Biochemist: Which surface does this antibody Fv cover on its target, a bacterial xylose isomerase-like TIM barrel domain-containing protein?

The target sequence is: MVPGLTLTLDYTHFTYQGLPDDAIEPLLAHASHFHARAACRGKLQAPLKQNTIDYRRVLRAMKGANYSGFVVLEYVWVDWMGCNEVDNLSETILLRDLLCSSARDA

The starting Fv is: VH: QVQLVQSGAEVKKPGSSVKVSCKASGGTIKFYRIGWVRQAPGQGLEWVGSVIPILGYTNYARKFQGRVTITADKSSNIAYMELTSLRFEDTAVYYCARMYLPLIFDSPDYFRYAMDVWGQGTTVTVSS VL: QSALTQPPSASGSPGQSVTISCTGTYNDIGYGNYVSWYQQHAGKVPKLMIFEVSKRPSGVPDRFSGSKSGNTASLTVSGLQAEDEADYYCSSLDSDTFNYVFGGGTKLTVL

Structure prediction before any mutation:
């Protein structure tokens, strides 16, 4: 690891481009912050029902890598990014509940 | 300050192959996307493809699919673009460019999805 | 063949403003796409002028500005100076194919 280098990992930018979780997972070892939101191929920010990121797997991988950084729920409203299609508050609550449930099981 | 230095000019016959190198100094390519863009004489910029070295993920423009291979050696800080079955129309200057991944580095300049550092270009001439 | 349409030329007098358009489709300009603009002086490598539609890298004068509306991105160069004479290219990531695409380029002449 390069000293002084810190990453915030947001799977959604890779998921948007069609990369599967296992292709993204190696970046966890380099991250000090993690931004979570629901996404799928072609949608940078999607309703949780359409989400393809396996957050239970993500949290297990974090535990296995001894990840001690922050996890931030990052739903935004930005028209030019196409992030204008979900109810941000409702979706943040749903994702929070999923993450909390998944962390207890991990 | 990151710099990208490309291999020298090449003169090739139709049907042959060329492999252009792009070496980074002053920083690593490991956590970036390295894109390849070409420019035929008097023409505009054209996307060829890219690699994300840490992931081994490549993406190629449809026009070049099947003829181009883009690779990276993270340890030597070099990316490569190989184009096979060369045609007269492949005569161009080939640029490599560094692209930020959609990640946050400890840097005030975060150029998501943009080519912020360009190599000097490698002229490839295909002639009989 | 470019996926994005730019006027082939544009011109203005010193001190004036010029806007260069870059028109694409819903999948390359309209839907959540990051648009960048590059300046290329004759015989030189391209230089990033605008990223994320409207943001400027350090060292790029604030007289360069970008915007996007519908399927059209725009680069505005205000207070034109002789050194602004160059070719300008827009670029985006196509959200259907996930390939980068460039406009055909606009030659900006300062009169």
């Amino acid at each position: 690891m390069v000293p002084g280098l810190t990453l915030t990992l947001d799977y959604t930018h890779f998921t948007y481009q069609g990369l599967p979780d296992d292709a993204i997972e190696p970046l966890l070892a380099h991250a000090s912050h993690f931004h979570a939101r629901a996404a799928c191929r072609g949608k940078l920010q999607a309703p949780l029902k359409q989400n393809t990121i396996d957050y239970r797997r993500v949290l297990r991988a974090m535990k296995g890598a001894n990840y001690s950084g922050f996890v931030v729920l990052e739903y935004v409203w930005v028209d030019w990014m196409g992030c204008n299609e979900v109810d941000n508050l409702s979706e943040t609550i749903l994702l929070r509940d999923l993450l909390c449930s998944s962390a207890r099981d991990a | 300050q990151v710099q990208l230095v490309q291999s020298g000019a090449e003169v090739k016959k139709p049907g042959s192959s060329v492999k252009v190198s792009c070496k980074a100094s002053g920083g690593t390519i490991k956590f970036y996307r390295i894109g390849w863009v070409r420019q035929a004489p008097g023409q505009g910029l054209e996307w060829v493809g890219s690699v994300i070295p840490i992931l081994g993920y490549t993406n190629y423009a449809r026009k070049f699919q099947g003829r181009v291979t883009i690779t990276a050696d993270k340890s030597s800080n070099i990316a490569y673009m190989e184009l096979t079955s060369l045609r007269f129309e492949d005569t161009a200057v080939y640029y490599c460019a560094r692209m930020y991944l959609p990640l946050i580095f400890d840097s005030p300049d975060y150029f998501r999805y943009a080519m912020d550092v360009w190599g000097q270009g490698t002229t490839v001439t295909v002639s009989s | 063949q470019s996926a994005l349409t730019q006027p082939p030329s544009a011109s203005g007098s010193p001190g004036q403003s010029v806007t260069i358009s870059c028109t694409g489709t819903y999948n390359d300009i309209g839907y959540g796409n990051y648009v960048s603009w590059y300046q290329q002086h004759a015989g030189k490598v391209p230089k990033l002028m605008i990223f994320e539609v409207s943001k400027r890298p350090s060292g790029v004068p604030d007289r360069f500005s970008g915007s996007k509306s519908g399927n059209t991105a725009s680069l505005t160069v205000s207070g034109l100076q002789a050194e602004d004479e160059a070719d300008y290219y827009c670029s985006s990531l196509d959200s259907d194919t996930f390939n980068y695409v460039f406009g055909g380029g606009t030659k900006l002449t300062v009169l």

Structural biologist: The heavy chain covers a hydrophobic patch running from target Leu5 through Phe14 to Leu27, and the light chain reaches the loop around target Trp80. Numbering is sequential along each chain. All structures and binding changes here are computed, and none is confirmed by measurement.

Biochemist: What about heavy-chain Leu103Ser with light-chain Asp96Tyr?

Structural biologist: The leucine rests on target Leu7, Leu9 and Phe14, while the aspartate grazes target Arg41. The pair is predicted to be harmless, with no real gain. The serine only brushes target Thr8, but the tyrosine makes a backbone hydrogen bond with Arg41, perhaps offsetting the lost packing.

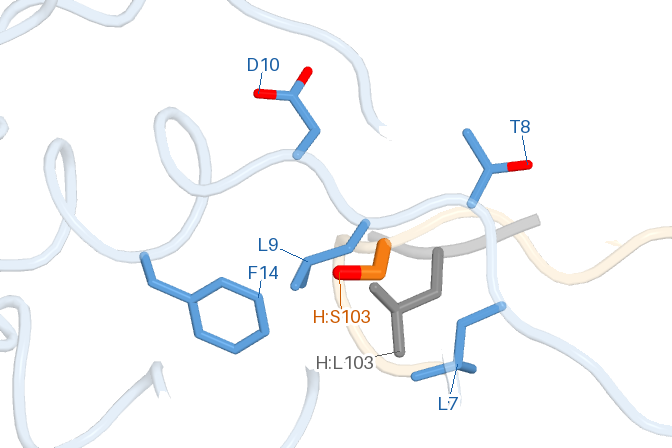
Heavy-chain Leu103Ser near target Leu7, Leu9 and Phe14, with the old side chain gray, the new one orange and target residues blue. These views use one predicted model apiece and draw its polar contacts as dashes; the text counts only contacts that most of the models share.

Biochemist: And heavy-chain Phe31Leu with light-chain Gly32Ser and Asp96Asn?

Structural biologist: The phenylalanine contacts target Leu5, Leu7 and His30, the glycine's backbone bonds to target Trp80, and the aspartate skims Arg41. The predicted effect is neutral. The leucine meets target Met1 and His30, the serine meets target Met81, and the asparagine still skims Arg41. Contacts seem simply to be exchanged.

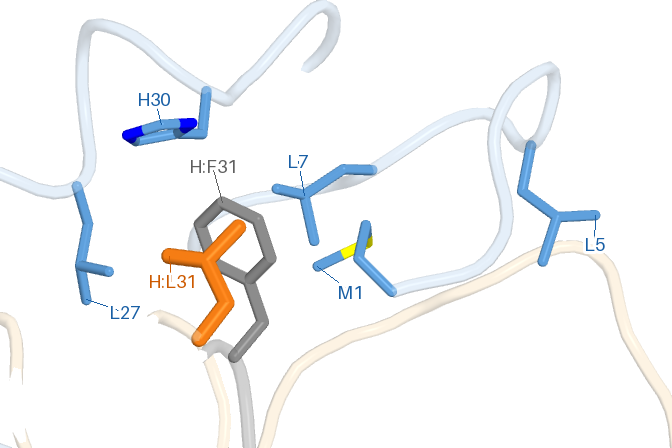
Heavy-chain Phe31Leu beside target Met1, Leu5, Leu7 and His30.

Biochemist: What happens with heavy-chain Leu55Phe and Tyr57Phe plus light-chain Tyr34Trp?

Structural biologist: The originals lie against target Phe14 and Leu27, Leu19, and Trp80, respectively. These mutations are predicted to be harmless. Heavy-chain Phe55 adds target Leu19, Ala23 and Ile24, and the tryptophan adds target His13 and Met81. Why the broader packing brings no gain is unclear.

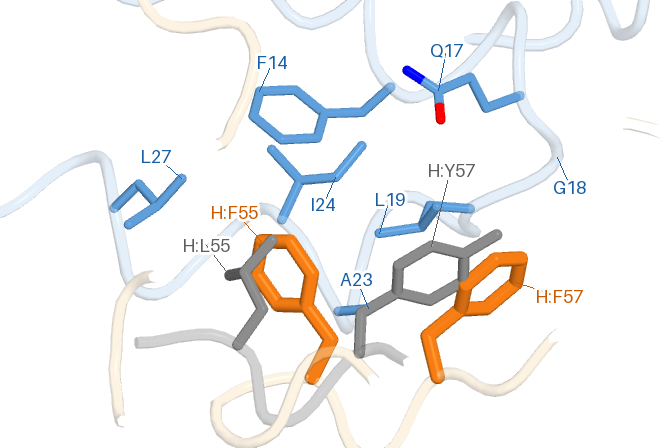
Heavy-chain Leu55Phe and Tyr57Phe near target Phe14, Leu19 and Leu27.

Biochemist: How about heavy-chain Pro108Phe with light-chain Gly32Gln?

Structural biologist: The proline has no lasting contact, and the glycine has its Trp80 bond. Predicted binding is essentially unchanged. The phenylalanine finds no partner, while the glutamine leans on target Met81. Light-chain Tyr31 now bonds to Met81's backbone, possibly replacing the lost bond.

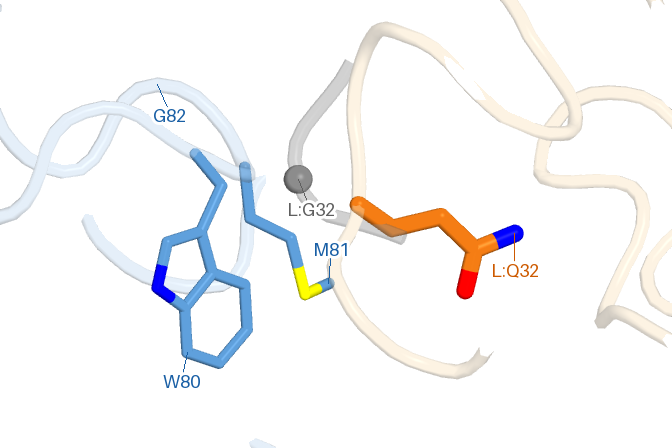
Light-chain Gly32Gln beside target Trp80, Met81 and Gly82.

Biochemist: Take heavy-chain Phe31Tyr with light-chain Gly32Asn and Asn33Tyr.

Structural biologist: The phenylalanine sits by target Leu5, Leu7 and His30, and both light-chain residues bond to Trp80's backbone. This variant is predicted to be harmful. No reliable binding arrangement emerges, so the cause is uncertain, though changing both neighbors might distort their loop.

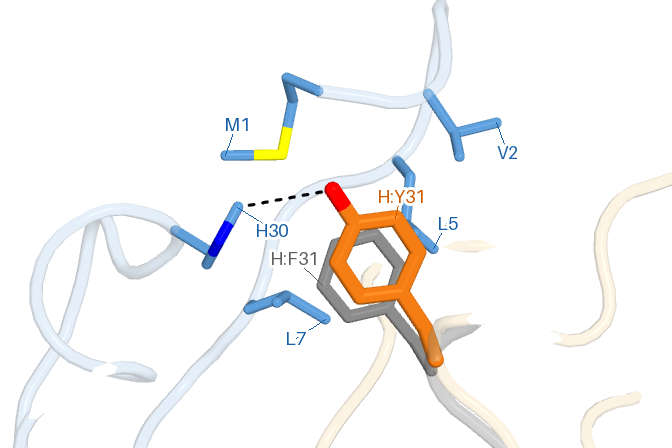
Heavy-chain Phe31Tyr near target Leu5, Leu7 and His30.

Biochemist: What of heavy-chain Arg33Glu and Tyr113Phe with light-chain Gly32Leu?

Structural biologist: The originals hydrogen-bond to target Gln17, His13 and Trp80, respectively. The combination is expected to be harmful, and its placement is uncertain. Reversing a charge while removing a hydroxyl may disturb the polar contacts, but no mutation is isolated.

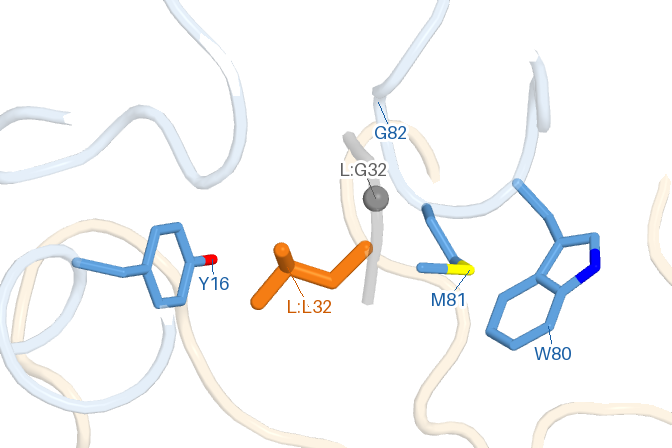
Light-chain Gly32Leu near target Trp80 and Met81, with the variant superimposed on the parent's pose.

Biochemist: And heavy-chain Ile52Tyr and Leu103Phe with light-chain Gly32Thr?

Structural biologist: The isoleucine grazes target Phe14, the leucine covers Leu7, Leu9 and Phe14, and the glycine bonds to Trp80. The prediction is neutral. The tyrosine packs against Phe14, the phenylalanine turns to target Asp10 and His13, and the threonine meets Met81. Heavy-chain position 103 apparently accepts quite different sizes.

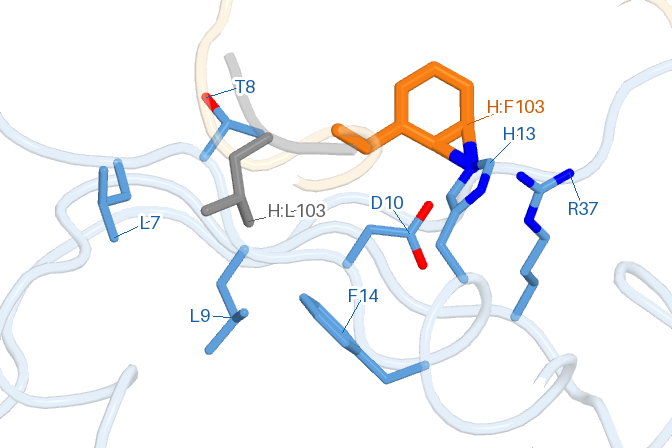
Heavy-chain Leu103Phe among target Leu7, Asp10, His13 and Phe14.

Biochemist: What about light-chain Gly32Lys, Glu52Thr and Phe98Ala?

Structural biologist: The glycine and glutamate contact target Trp80, and the phenylalanine lies across target Tyr16, Gln17 and Arg41. Together the mutations are predicted to be harmful. The model gives no dependable structure, but alanine could hardly replace that broad ring.

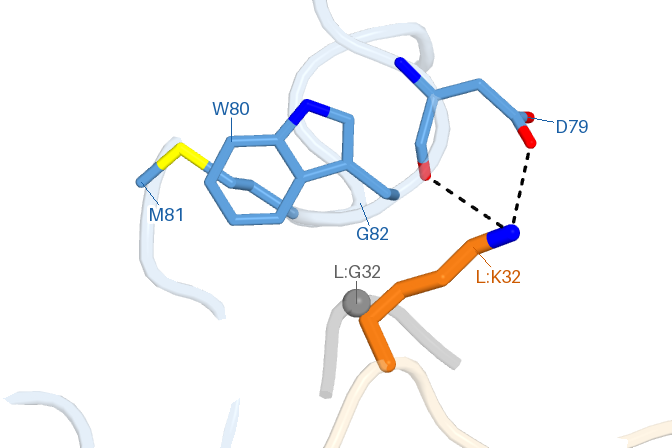
Light-chain Gly32Lys near target Asp79, Trp80 and Met81.

Biochemist: Consider heavy-chain Leu103Phe and Asp106Phe with light-chain Tyr31Trp.

Structural biologist: The leucine has its hydrophobic contacts, the aspartate brushes target Gly4 and Thr6, and the tyrosine bonds to target Gly42's backbone and touches Gly82. A harmful effect is predicted, with no clear docking. Leu103Phe is tolerated in another combination, so suspicion leans toward the other bulky replacements.

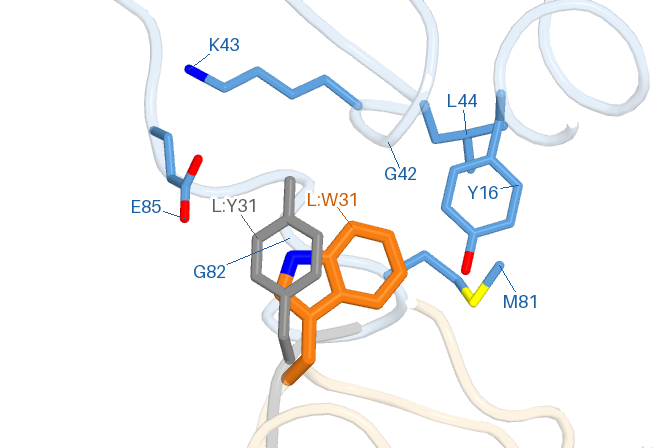
Light-chain Tyr31Trp near target Tyr16, Gly42 and Gly82.

Biochemist: How do heavy-chain Phe31Leu and Phe105Tyr fare with light-chain Gly32Ser?

Structural biologist: Both phenylalanines contact target Leu5 and Leu7, the first also His30, and the glycine bonds to Trp80. This set is predicted to be helpful and becomes the parent. The leucine keeps Leu5 and His30, the tyrosine keeps both leucines, and the serine meets Met81. Heavy-chain Tyr32 gains target Leu5, and heavy-chain Ile54 and Leu55 gain target Pro26, so improved packing may outweigh lost hydrogen bonds to Gln17 and His13. The neutral variant sharing Phe31Leu and Gly32Ser hints that Phe105Tyr matters, but it also carries light-chain Asp96Asn.

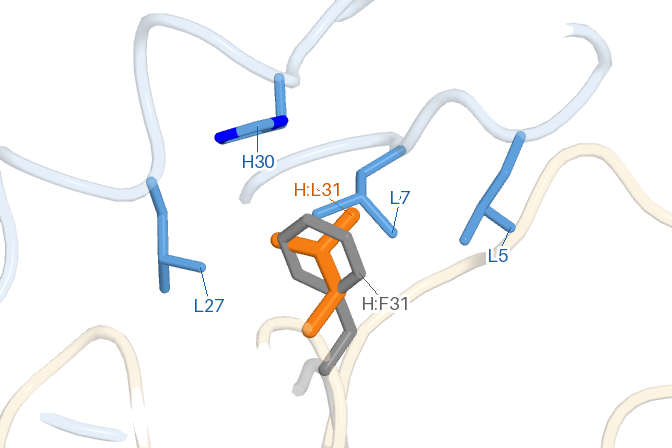
Heavy-chain Phe31Leu beside target Leu5, Leu7 and His30.

Biochemist: From that parent, what about heavy-chain Leu101Ser and Asp106Thr?

Structural biologist: The leucine skims target Phe14 and Leu27, and the aspartate now hydrogen-bonds to target Thr6, including backbone to backbone. The pair is computed to be harmful. Without a trustworthy structure, I can only suspect a weakened Thr6 link or a less supported loop.

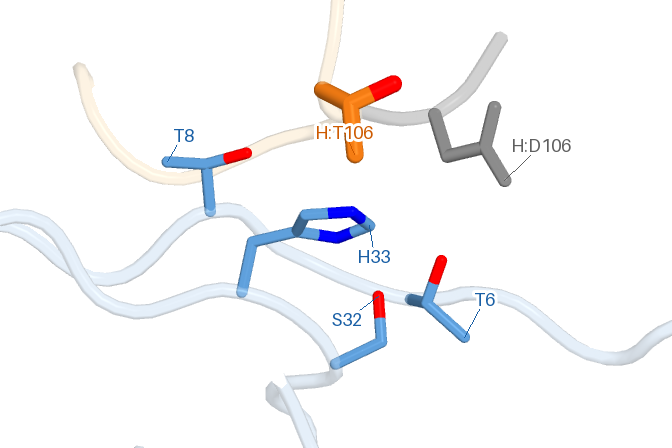
Heavy-chain Asp106Thr near target Thr6 and Thr8.

Biochemist: And light-chain Tyr31Val with Asp96Asn?

Structural biologist: The tyrosine packs against target Tyr16 and Met81 and bonds to Met81's backbone, while the aspartate has no steady partner. The prediction is helpful, making this the parent. The valine keeps only Met81 packing, and the asparagine stays free. Heavy-chain Tyr57 gains a bond to target Gln17 and heavy-chain Leu103 reaches target Asp10, but other contacts vanish, so the gain is not clearly explained.

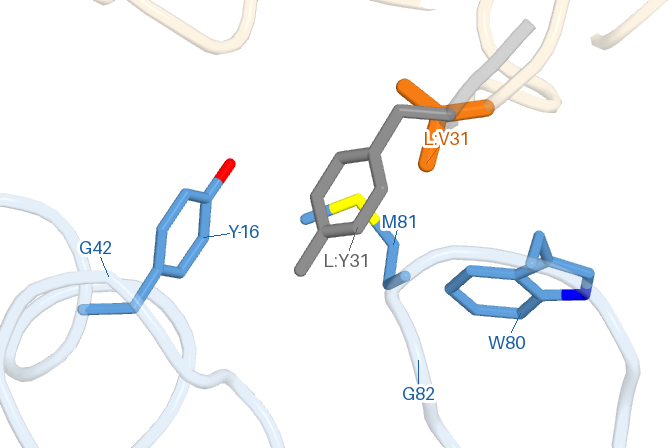
Light-chain Tyr31Val near target Tyr16 and Met81.

Biochemist: What follows from heavy-chain Gly26Asp and Leu31Ala with light-chain Val31Thr?

Structural biologist: The glycine is unengaged, the leucine touches target Leu5 and His30, and the valine touches Met81. These are predicted to be strongly harmful. No convincing complex forms in the model. Shrinking one hydrophobic contact and making another polar could be responsible.

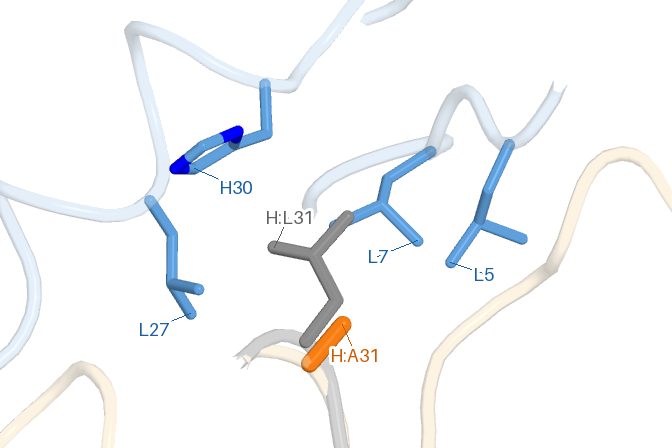
Heavy-chain Leu31Ala near target Leu5 and His30.

Biochemist: How about heavy-chain Ile54Asn and Pro102His?

Structural biologist: The isoleucine covers target Pro26 and Leu27, and the proline rests against target His13. The predicted effect is very harmful, and the position of the Fv is unresolved. Asparagine probably suits that nonpolar surface poorly, and losing proline may loosen its loop.

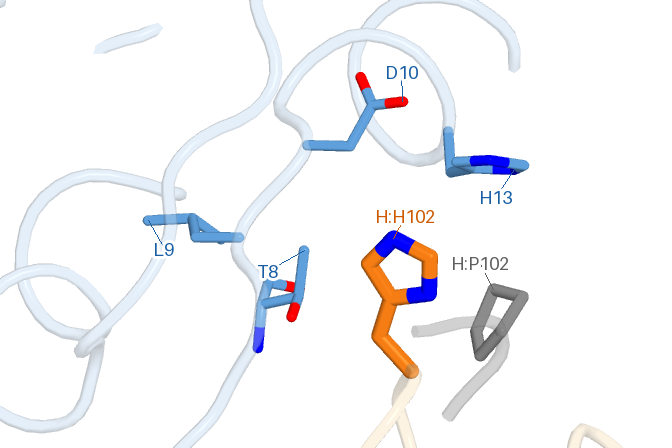
Heavy-chain Pro102His near target Asp10 and His13.

Biochemist: Take heavy-chain Tyr105Glu, Asp106Asn and Tyr113Phe.

Structural biologist: Tyr105 lies on target Leu5 and Leu7, Asp106 bonds to Thr6, and Tyr113 now bonds to Gln17. This is expected to be severely harmful. The new contacts cannot be read reliably, but a carboxylate against leucines is likely costly.

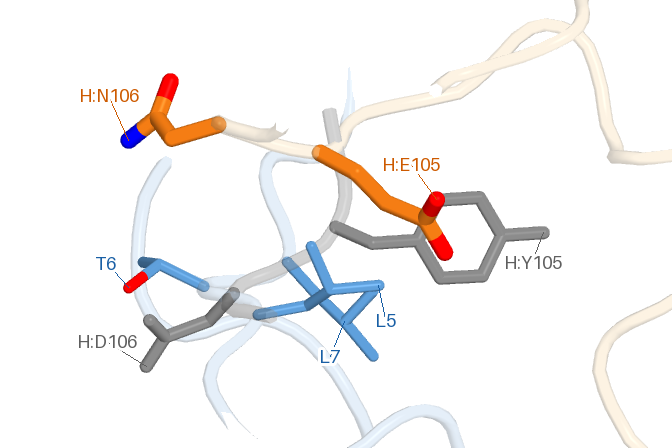
Heavy-chain Tyr105Glu and Asp106Asn beside target Leu5, Thr6 and Leu7.

Biochemist: What about heavy-chain Gly27His and Arg33Thr with light-chain Val31Tyr?

Structural biologist: The glycine has no stable contact, the arginine grazes target Gln17, and the valine touches Met81. The variant is predicted to be helpful and becomes the parent. Neither new heavy-chain residue engages the target, while the restored tyrosine regains Tyr16 and the Met81 backbone bonds. Those may help, but both removing and restoring it accompany gains, so it cannot take sole credit.

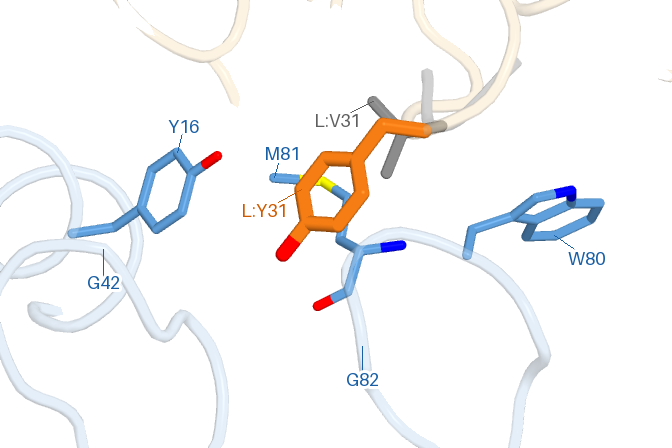
Light-chain Val31Tyr near target Tyr16 and Met81.

Biochemist: And heavy-chain Leu31Asp, Tyr32Leu and Tyr113Phe?

Structural biologist: Leu31 and Tyr32 contact target Leu5, the leucine also His30, and Tyr113 bonds to Gln17. The prediction is markedly harmful, with no credible fit. A charge beside Leu5 may be unfavorable. Tyr113Phe appears only in harmful variants, but never alone.

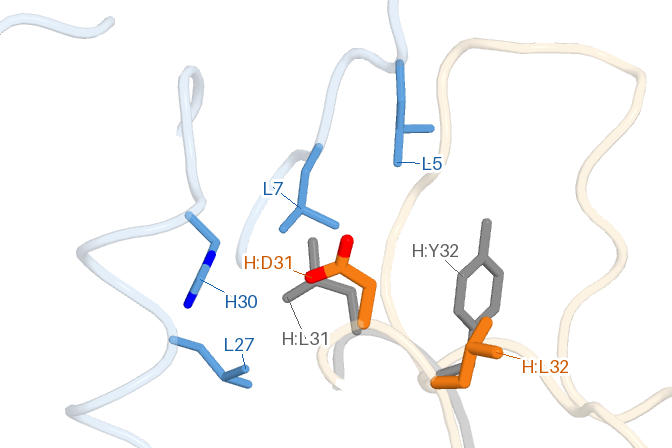
Heavy-chain Leu31Asp and Tyr32Leu near target Leu5 and His30.

Biochemist: Which design is best overall?

Structural biologist: The current parent, with heavy-chain Gly27His, Phe31Leu, Arg33Thr and Phe105Tyr and light-chain Gly32Ser and Asp96Asn. It is predicted to be far better than the start, with moderate confidence in its interface.

Its sequence is: VH: QVQLVQSGAEVKKPGSSVKVSCKASGHTIKLYTIGWVRQAPGQGLEWVGSVIPILGYTNYARKFQGRVTITADKSSNIAYMELTSLRFEDTAVYYCARMYLPLIYDSPDYFRYAMDVWGQGTTVTVSS VL: QSALTQPPSASGSPGQSVTISCTGTYNDIGYSNYVSWYQQHAGKVPKLMIFEVSKRPSGVPDRFSGSKSGNTASLTVSGLQAEDEADYYCSSLDSNTFNYVFGGGTKLTVL

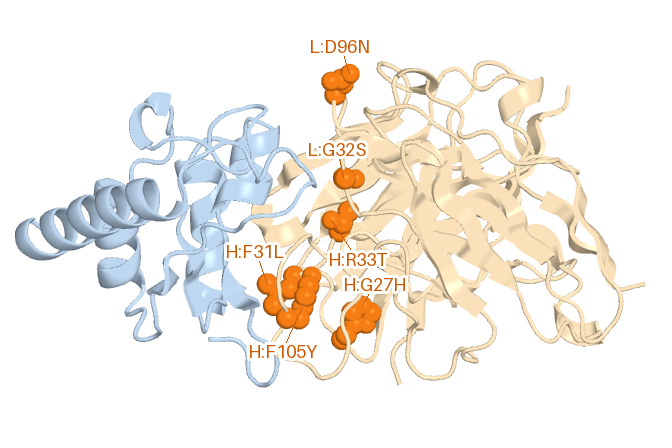
The final complex, with the target pale blue, the binder pale orange and side chains differing from the start as orange spheres.

Biochemist: So what does this target want from a binder?

Structural biologist: The predictions favor hydrophobic or aromatic cover: heavy-chain Leu31, Tyr32 and Tyr105 around target Leu5, and heavy-chain Ile54 and Leu55 around target Leu27. Heavy-chain Ile104 and Asp106 pair with the backbone of target Thr8 and Thr6, heavy-chain Pro102 meets target His13, and heavy-chain Tyr57 and Tyr113 hydrogen-bond to target Gln17. Light-chain Phe98 covers target Tyr16 and Gln17, while light-chain Tyr31 and Ser32 hold target Met81, though valine also serves at 31.

Extra bulk does not guarantee a gain. The predictions disfavor charged or very small residues facing target Leu5 and Leu7, polar ones facing Leu27, and replacing heavy-chain Pro102, Asp106 or Tyr113 or light-chain Phe98, although each warning rests on combined mutations.